Reshaping a nanobody against a YCII-related domain-containing protein

The target is a YCII-related domain-containing protein: MSETPTLWVVHSTYLKTGDELNATTPKHREWLDQHYRSGVFLTSGRKLDGTGGVLICRADSEQELRDLFRDDPFVQGGFAEYAYMPFTPVKRGRALDLDGVPLVE

The starting nanobody, numbered sequentially along its chain: QVQLVETGGGLVQPGGSLKLSCAASGSISDFVLLGWYRQAPGKQRELVATMDRGDVIYSEDSVKGRFTISRDNAKNTVYLQMNSLKPEDTAVYYCNADEGEDGPIQYWGQGTQVTVSS

Here is the predicted structure of the unmutated complex.
Amino acid sequence: MSETPTLWVVHSTYLKTGDELNATTPKHREWLDQHYRSGVFLTSGRKLDGTGGVLICRADSEQELRDLFRDDPFVQGGFAEYAYMPFTPVKRGRALDLDGVPLVE
Amino acid sequence: QVQLVETGGGLVQPGGSLKLSCAASGSISDFVLLGWYRQAPGKQRELVATMDRGDVIYSEDSVKGRFTISRDNAKNTVYLQMNSLKPEDTAVYYCNADEGEDGPIQYWGQGTQVTVSS
């Protein structure tokens, strides 16, 4: 049986704007894609107020995520900071494929 | 590089209206976010309104019902219709466009002055 995963709402705040941030974004995208391919990142997007992004991630601990996000080019360059909020998923919809979480039909 | 040029600012009396335009040097249909920000003297730049690629609109509470963001993709132009203007709306208004789906790539205009005074 699959154990129920811990999920995380991870959101960022951009600390800088302008050409340096724009120049770093391609490396940030490559780092994101790495963790999508591994299955750690489930989905992400841009906040509508433009202040940062939001990710939904899998992890066993906050420290695991902090270690992973330390390699984010935005963190390394001082362009963003992250906040981490864990939750235990108890229900899922049909469109979301999460082993160990009960489907609501 | 996308260049943004704001126009339509000016002096207006309280209760009046203005329509700001932001002309883009390239297509605006693919931007993830389009928006208007403002900066009053001595204050930090603040969000006024944004819209996403699907035309979902977010506005700050202080301008809801008075300001409306819109766009015309054929003209590569973003608009801000400002109604019921108040002295506290006095600021430089900046257009912003962001093409970054998974990380920001933002462009800013130079701004247009809006002054609301009797």

All structures and binding outcomes here are computed predictions, with no affinity measurements behind them.

Q: What happens when the nanobody gets leucine in place of Val32, in CDR1, and lysine in place of Glu101, in CDR3?

A: The pair is predicted to improve binding, and this mutant becomes the running best. Glu101 only grazes the target's Arg29 and Arg46, whereas Lys101 hydrogen-bonds to Arg46 through its backbone. Val32 brushes Arg46, and Leu32 has no lasting contact. Elsewhere, target Arg29 gains a salt bridge from the binder's Glu99 and a hydrogen bond from its Gly103 backbone, while binder Tyr37 and Gly100 lose hydrogen bonds to target Asp49 and Arg46, respectively. CDR3 seems to settle differently, though neither swap can take the credit alone.

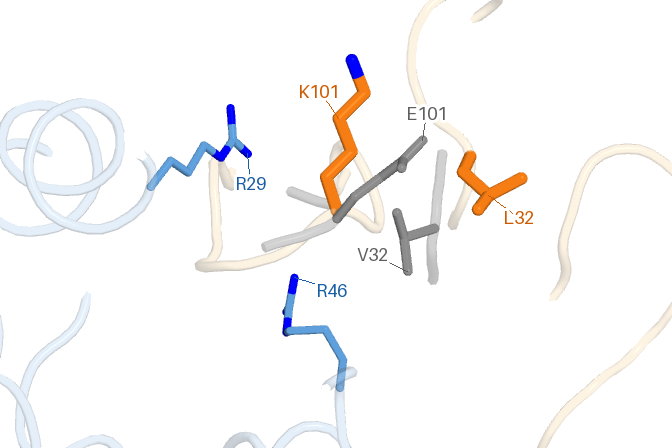
Leucine in place of Val32 and lysine in place of Glu101, with old side chains gray, new ones orange, and target Arg29 and Arg46 blue. Dashes in these pictures mark polar contacts in a single prediction; only those that persist from model to model count as bonds in the text.

Q: What about leucine in place of Asp102 and tyrosine in place of Ile105, both in CDR3?

A: These swaps are predicted to impair binding severely. In the running best, Asp102 forms a salt bridge with target Arg29 and touches Leu32, while Ile105 rests against target Thr25 and Arg29. The mutant cannot be placed reliably on the target, so its contacts are unknown. Lost charge or added bulk beside these helical residues could be responsible.

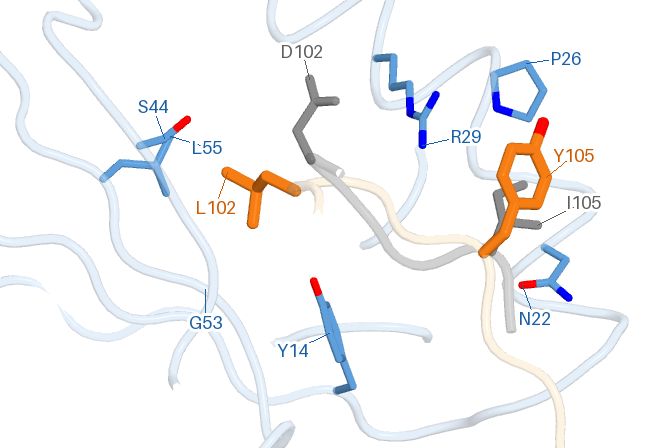
Leucine in place of Asp102 and tyrosine in place of Ile105, with target residues including Asn22, Pro26 and Arg29.

Q: How does CDR3 respond to aspartate in place of Gly100 and leucine in place of Pro104?

A: Predicted binding is greatly impaired. Gly100 only skims target Arg46, but Pro104 nestles against the target's Tyr14, Leu21 and Phe74, and its backbone hydrogen-bonds to Thr25. No dependable arrangement emerges for the mutant. Glycine permits unusual backbone angles and proline restricts them, so either swap might distort the loop.

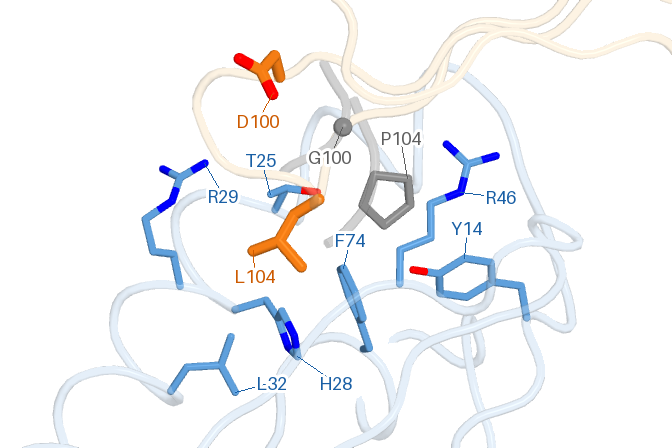
Aspartate in place of Gly100 and leucine in place of Pro104, with target residues including Tyr14, Arg46 and Phe74.

Q: What does tyrosine in place of Pro104 do by itself?

A: This single swap is predicted to impair binding sharply, leaving the nanobody's position uncertain. An aromatic ring might seem a natural partner for the target's Tyr14 and Phe74. However, tyrosine is much larger than proline and does not constrain the backbone in the same way, so it may suit neither the hydrophobic patch nor the loop.

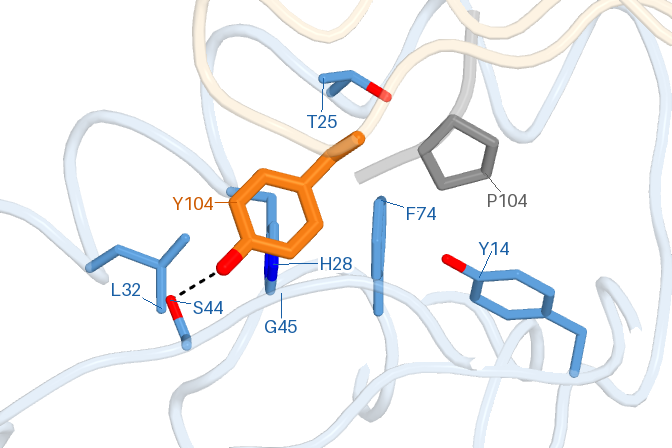
Tyrosine in place of Pro104, with target residues including Tyr14, His28 and Phe74.

Q: Over in CDR2, what comes of asparagine in place of Tyr58?

A: It is predicted to impair binding. Tyr58 lies against Leu48 and Asp49 in a target loop, which the smaller asparagine hardly reaches. The binder's Leu32, Leu33 and Thr50 pick up contacts with target Arg46 or Leu48, but its Lys101 loses the backbone hydrogen bond to Arg46. That rearrangement may contribute to the cost.

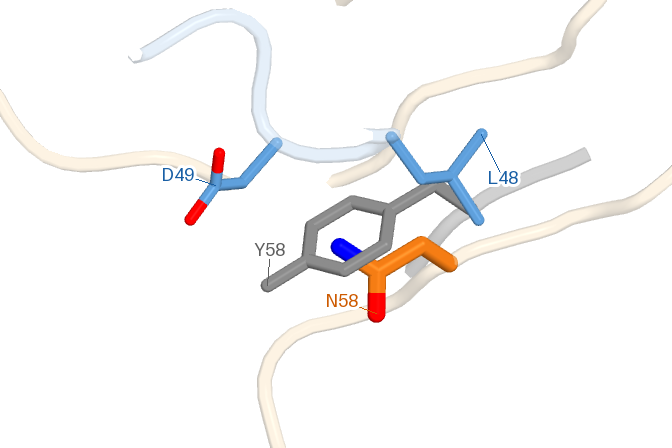
Asparagine in place of Tyr58, beside target Leu48 and Asp49.

Q: And histidine in place of Tyr58?

A: Here the prediction is a large impairment of binding. Histidine still lies against target Leu48 and Asp49, and the surrounding contacts shift just as they do with asparagine. Keeping a ring on that loop is apparently not enough, and the contacts do not explain why histidine costs more.

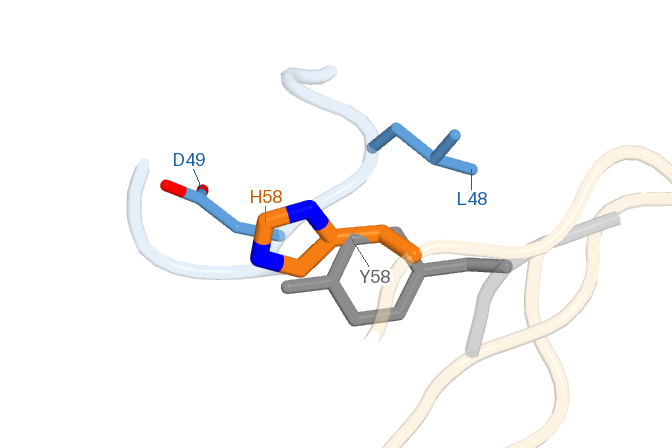
Histidine in place of Tyr58, beside target Leu48 and Asp49.

Q: What follows from arginine in place of Glu99 and tyrosine in place of Asp102?

A: Together they are predicted to impair binding heavily. Both original CDR3 residues form salt bridges with target Arg29, and the mutant has no trustworthy bound structure. Removing both acids and adding a positive charge near an arginine plausibly turns attraction into repulsion, although the two effects cannot be separated.

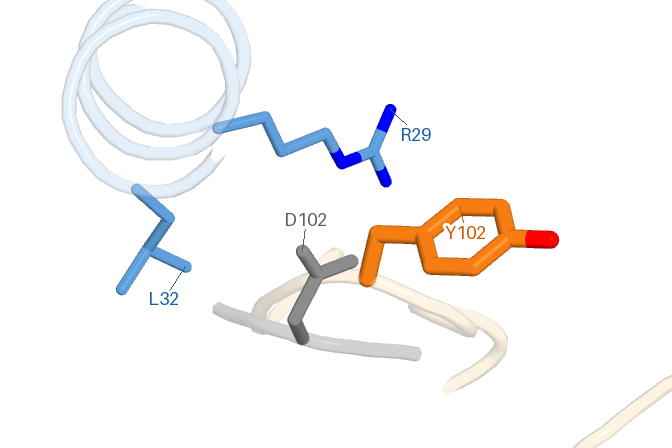
Tyrosine in place of Asp102, with target Arg29 and Leu32.

Q: How does lysine in place of Tyr107, at the end of CDR3, fare?

A: This swap is predicted to improve binding, and it joins Leu32 and Lys101 in the running best. Neither tyrosine nor lysine keeps a steady hold on the target here, so the contacts leave the gain unexplained. An indirect effect on loop shape or overall charge is possible.

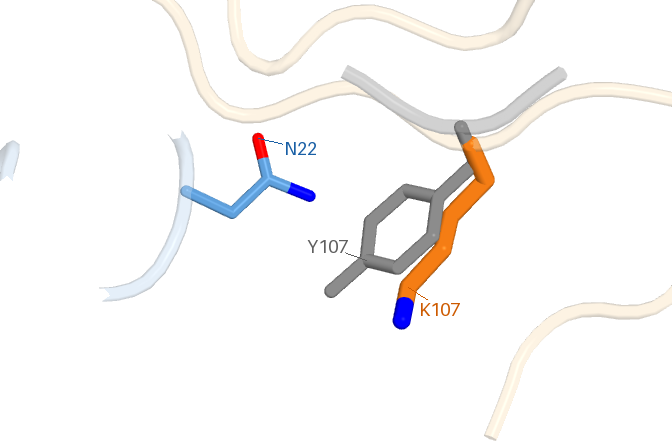
Lysine in place of Tyr107, with target Asn22.

Q: On that background, what is the effect of glutamate in place of Tyr58?

A: Binding is predicted to be impaired. Glutamate keeps tyrosine's contact with target Leu48 but not with Asp49, perhaps because the two acids repel. Meanwhile, the binder's Asp102 trades its salt bridge with target Arg29 for hydrogen bonds to Ser44 and the Gly45 backbone.

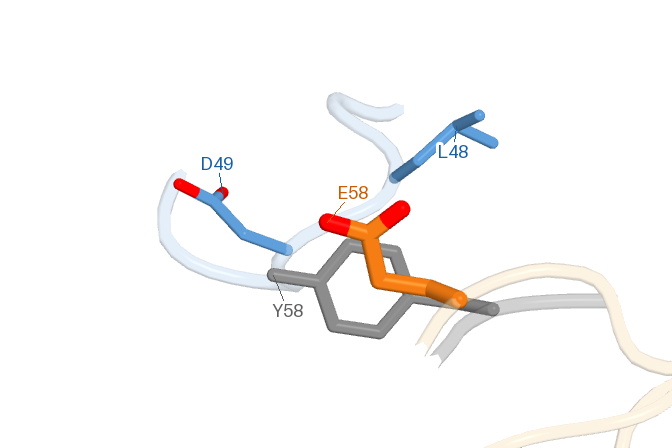
Glutamate in place of Tyr58, beside target Leu48 and Asp49.

Q: What if CDR3 carries glutamine in place of Glu99 and alanine in place of Pro104?

A: The combination is predicted to impair binding severely, and no convincing complex results. Neutral glutamine cannot reproduce the salt bridge to target Arg29, while alanine offers less surface than proline to the target's Tyr14, Leu21 and Phe74. Either loss, or both, could matter.

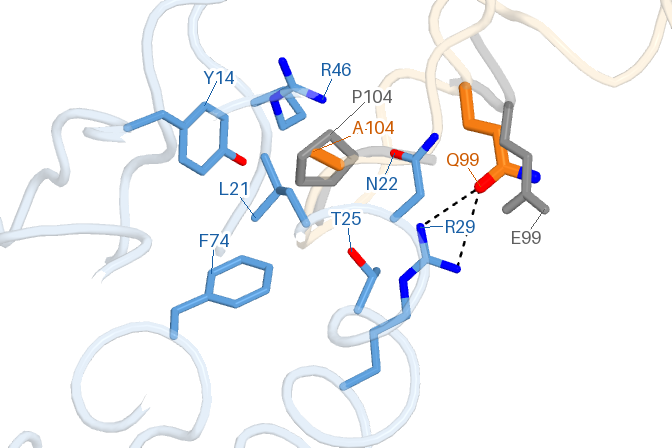
Glutamine in place of Glu99 and alanine in place of Pro104, with target residues including Tyr14, Leu21, Arg29 and Phe74.

Q: What happens with glutamine in place of Asp98, also in CDR3?

A: Predicted binding is strongly impaired. Asp98 makes a salt bridge with Arg46 on a target strand, and with glutamine the nanobody finds no well-defined position. Glutamine is polar but longer and uncharged, which suggests that this site depends on a closely placed negative charge.

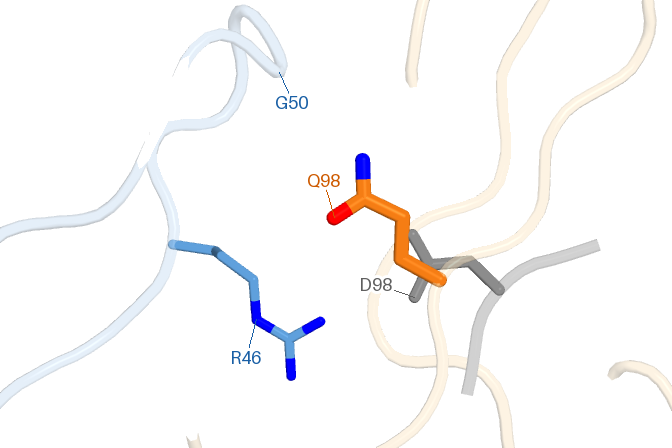
Glutamine in place of Asp98, with target Arg46 and Gly50.

Q: How about isoleucine in place of Pro104?

A: It is predicted to impair binding greatly, with no reliable structure to inspect. Isoleucine is hydrophobic, like the target's Tyr14, Leu21 and Phe74 patch, so greasiness alone seems insufficient. Proline's compact ring and constrained backbone are the likelier requirement, which also fits the mutants carrying tyrosine, leucine or alanine here.

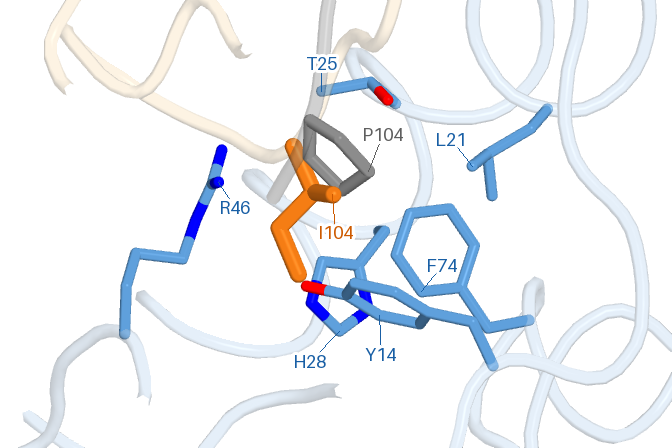
Isoleucine in place of Pro104, with target residues including Tyr14, Leu21 and Phe74.

Q: What does glutamate in place of Lys101, a return to the starting residue, do?

A: Predicted binding is essentially unchanged, and the running best keeps lysine. Glutamate gives up lysine's contact with target Arg29 but retains the backbone hydrogen bond to Arg46, a bond that needs no particular side chain. Binder Asp102 exchanges its Arg29 salt bridge for a hydrogen bond to target Ser44. The charge at position 101 appears to matter little in this background.

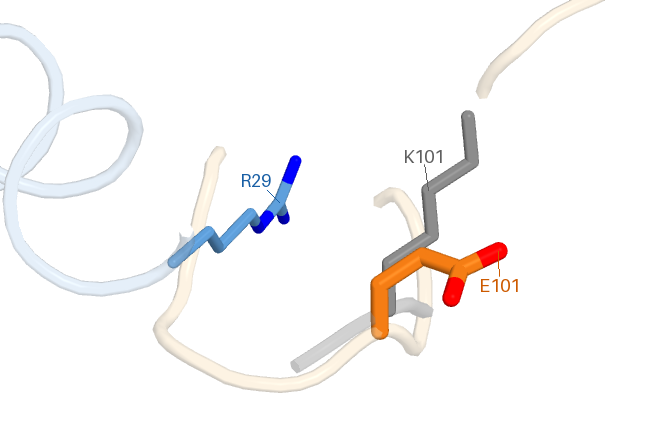
Glutamate in place of Lys101, with target Arg29.

Q: Next door, what comes of tryptophan in place of Gly100?

A: A large impairment of binding is predicted. Glycine makes only glancing contact with target Arg46, yet the mutant cannot be positioned with any confidence. The loop probably needs glycine's flexibility or small size here, a reading consistent with the earlier mutant containing Asp100.

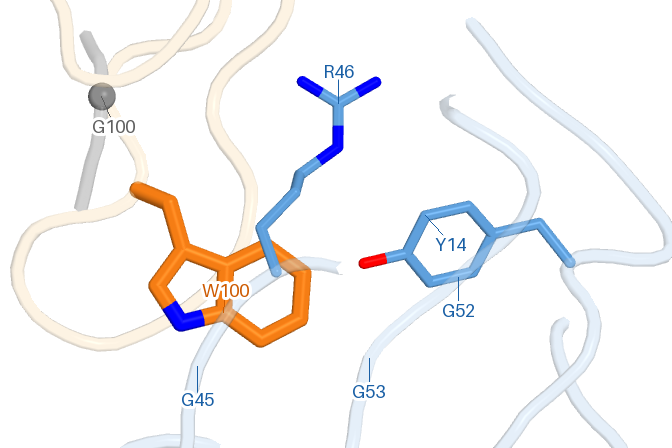
Tryptophan in place of Gly100, with target residues including Tyr14, Gly45 and Arg46.

Q: How does glutamine in place of Ile105 turn out?

A: The swap is predicted to impair binding. Glutamine preserves isoleucine's contact with target Thr25 and adds a hydrogen bond to the Asn22 backbone. The binder's Asp102 and Gly103 also gain hydrogen bonds, to target Ser44 and Arg46. However, Lys101 and Asp102 stop resting against target Arg29, and Asp102 loses its salt bridge. Similar losses are tolerated with Glu101, so giving up a hydrophobic side chain may be the better explanation.

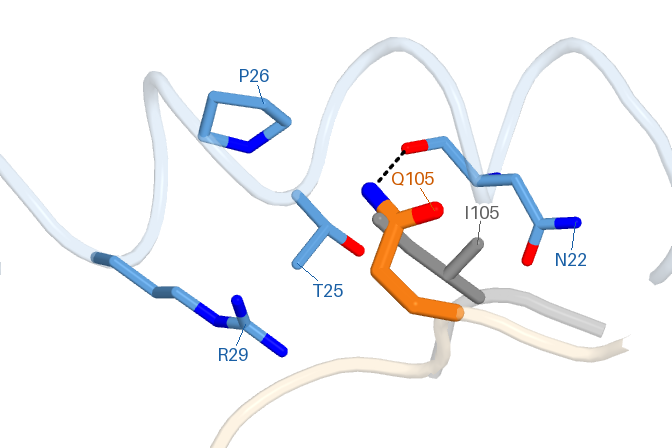
Glutamine in place of Ile105, with target Asn22, Thr25, Pro26 and Arg29.

Q: What is the effect of glutamate in place of Asp102?

A: Binding is predicted to stay about the same, so aspartate remains. The longer acid keeps the backbone hydrogen bond to target Arg29 and the contact with target Leu32, and it reaches Ser44 with a hydrogen bond. It loses the Arg29 salt bridge but also escapes the like charge of target Asp33, and these changes may cancel.

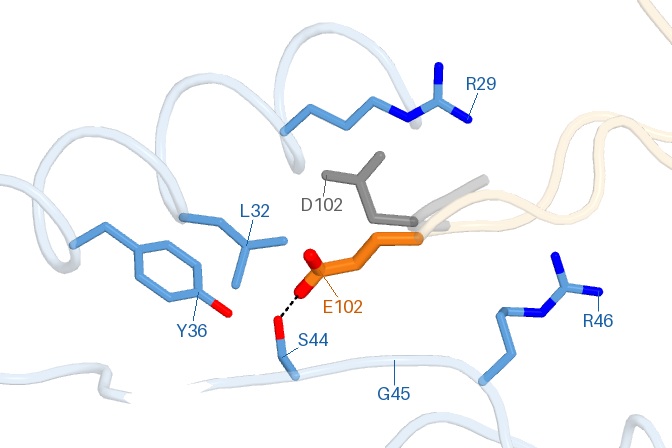
Glutamate in place of Asp102, with target residues including Arg29, Leu32 and Ser44.

The overall best design carries leucine in place of Val32, lysine in place of Glu101 and lysine in place of Tyr107. Together these are predicted to improve binding greatly over the start, with moderate confidence in the modelled interface.

Its sequence: QVQLVETGGGLVQPGGSLKLSCAASGSISDFLLLGWYRQAPGKQRELVATMDRGDVIYSEDSVKGRFTISRDNAKNTVYLQMNSLKPEDTAVYYCNADEGKDGPIQKWGQGTQVTVSS

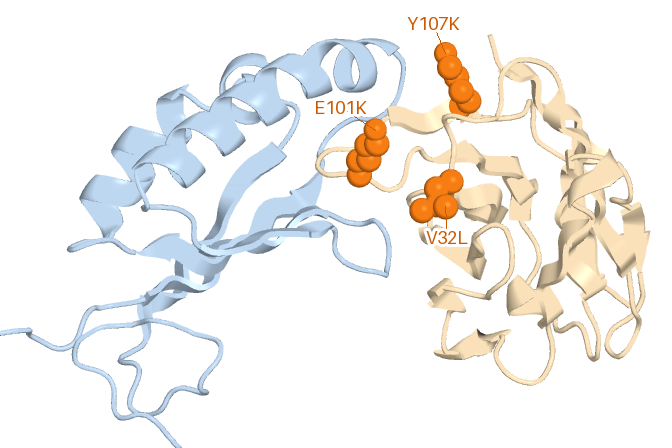
The whole final complex, with the target pale blue, the binder pale orange and the side chains that differ from the start as orange spheres.

So what does this target want from a binder? The predictions favor an interface carried mainly by CDR3, with acids facing the target's arginines: Asp98 for Arg46, and Glu99 and Asp102 for Arg29. The case for Asp98 is clearest, since Glu99 is only ever changed alongside another residue and position 102 accepts glutamate without the salt bridge. They also favor proline at 104 against the target's Tyr14, Leu21 and Phe74, hydrophobic isoleucine at 105 against Thr25, and glycine at 100. In CDR2, tyrosine at 58 suits the target's Leu48 and Asp49 better than any alternative tried.

Position 101 takes either lysine or glutamate, and lysine is favored over tyrosine at 107 despite making no steady contact. The predictions argue against replacing Pro104, putting bulk at Gly100, stripping the acids from positions 98, 99 and 102, or trading Tyr58 or Ile105 for more polar side chains, even when the swap brings new hydrogen bonds.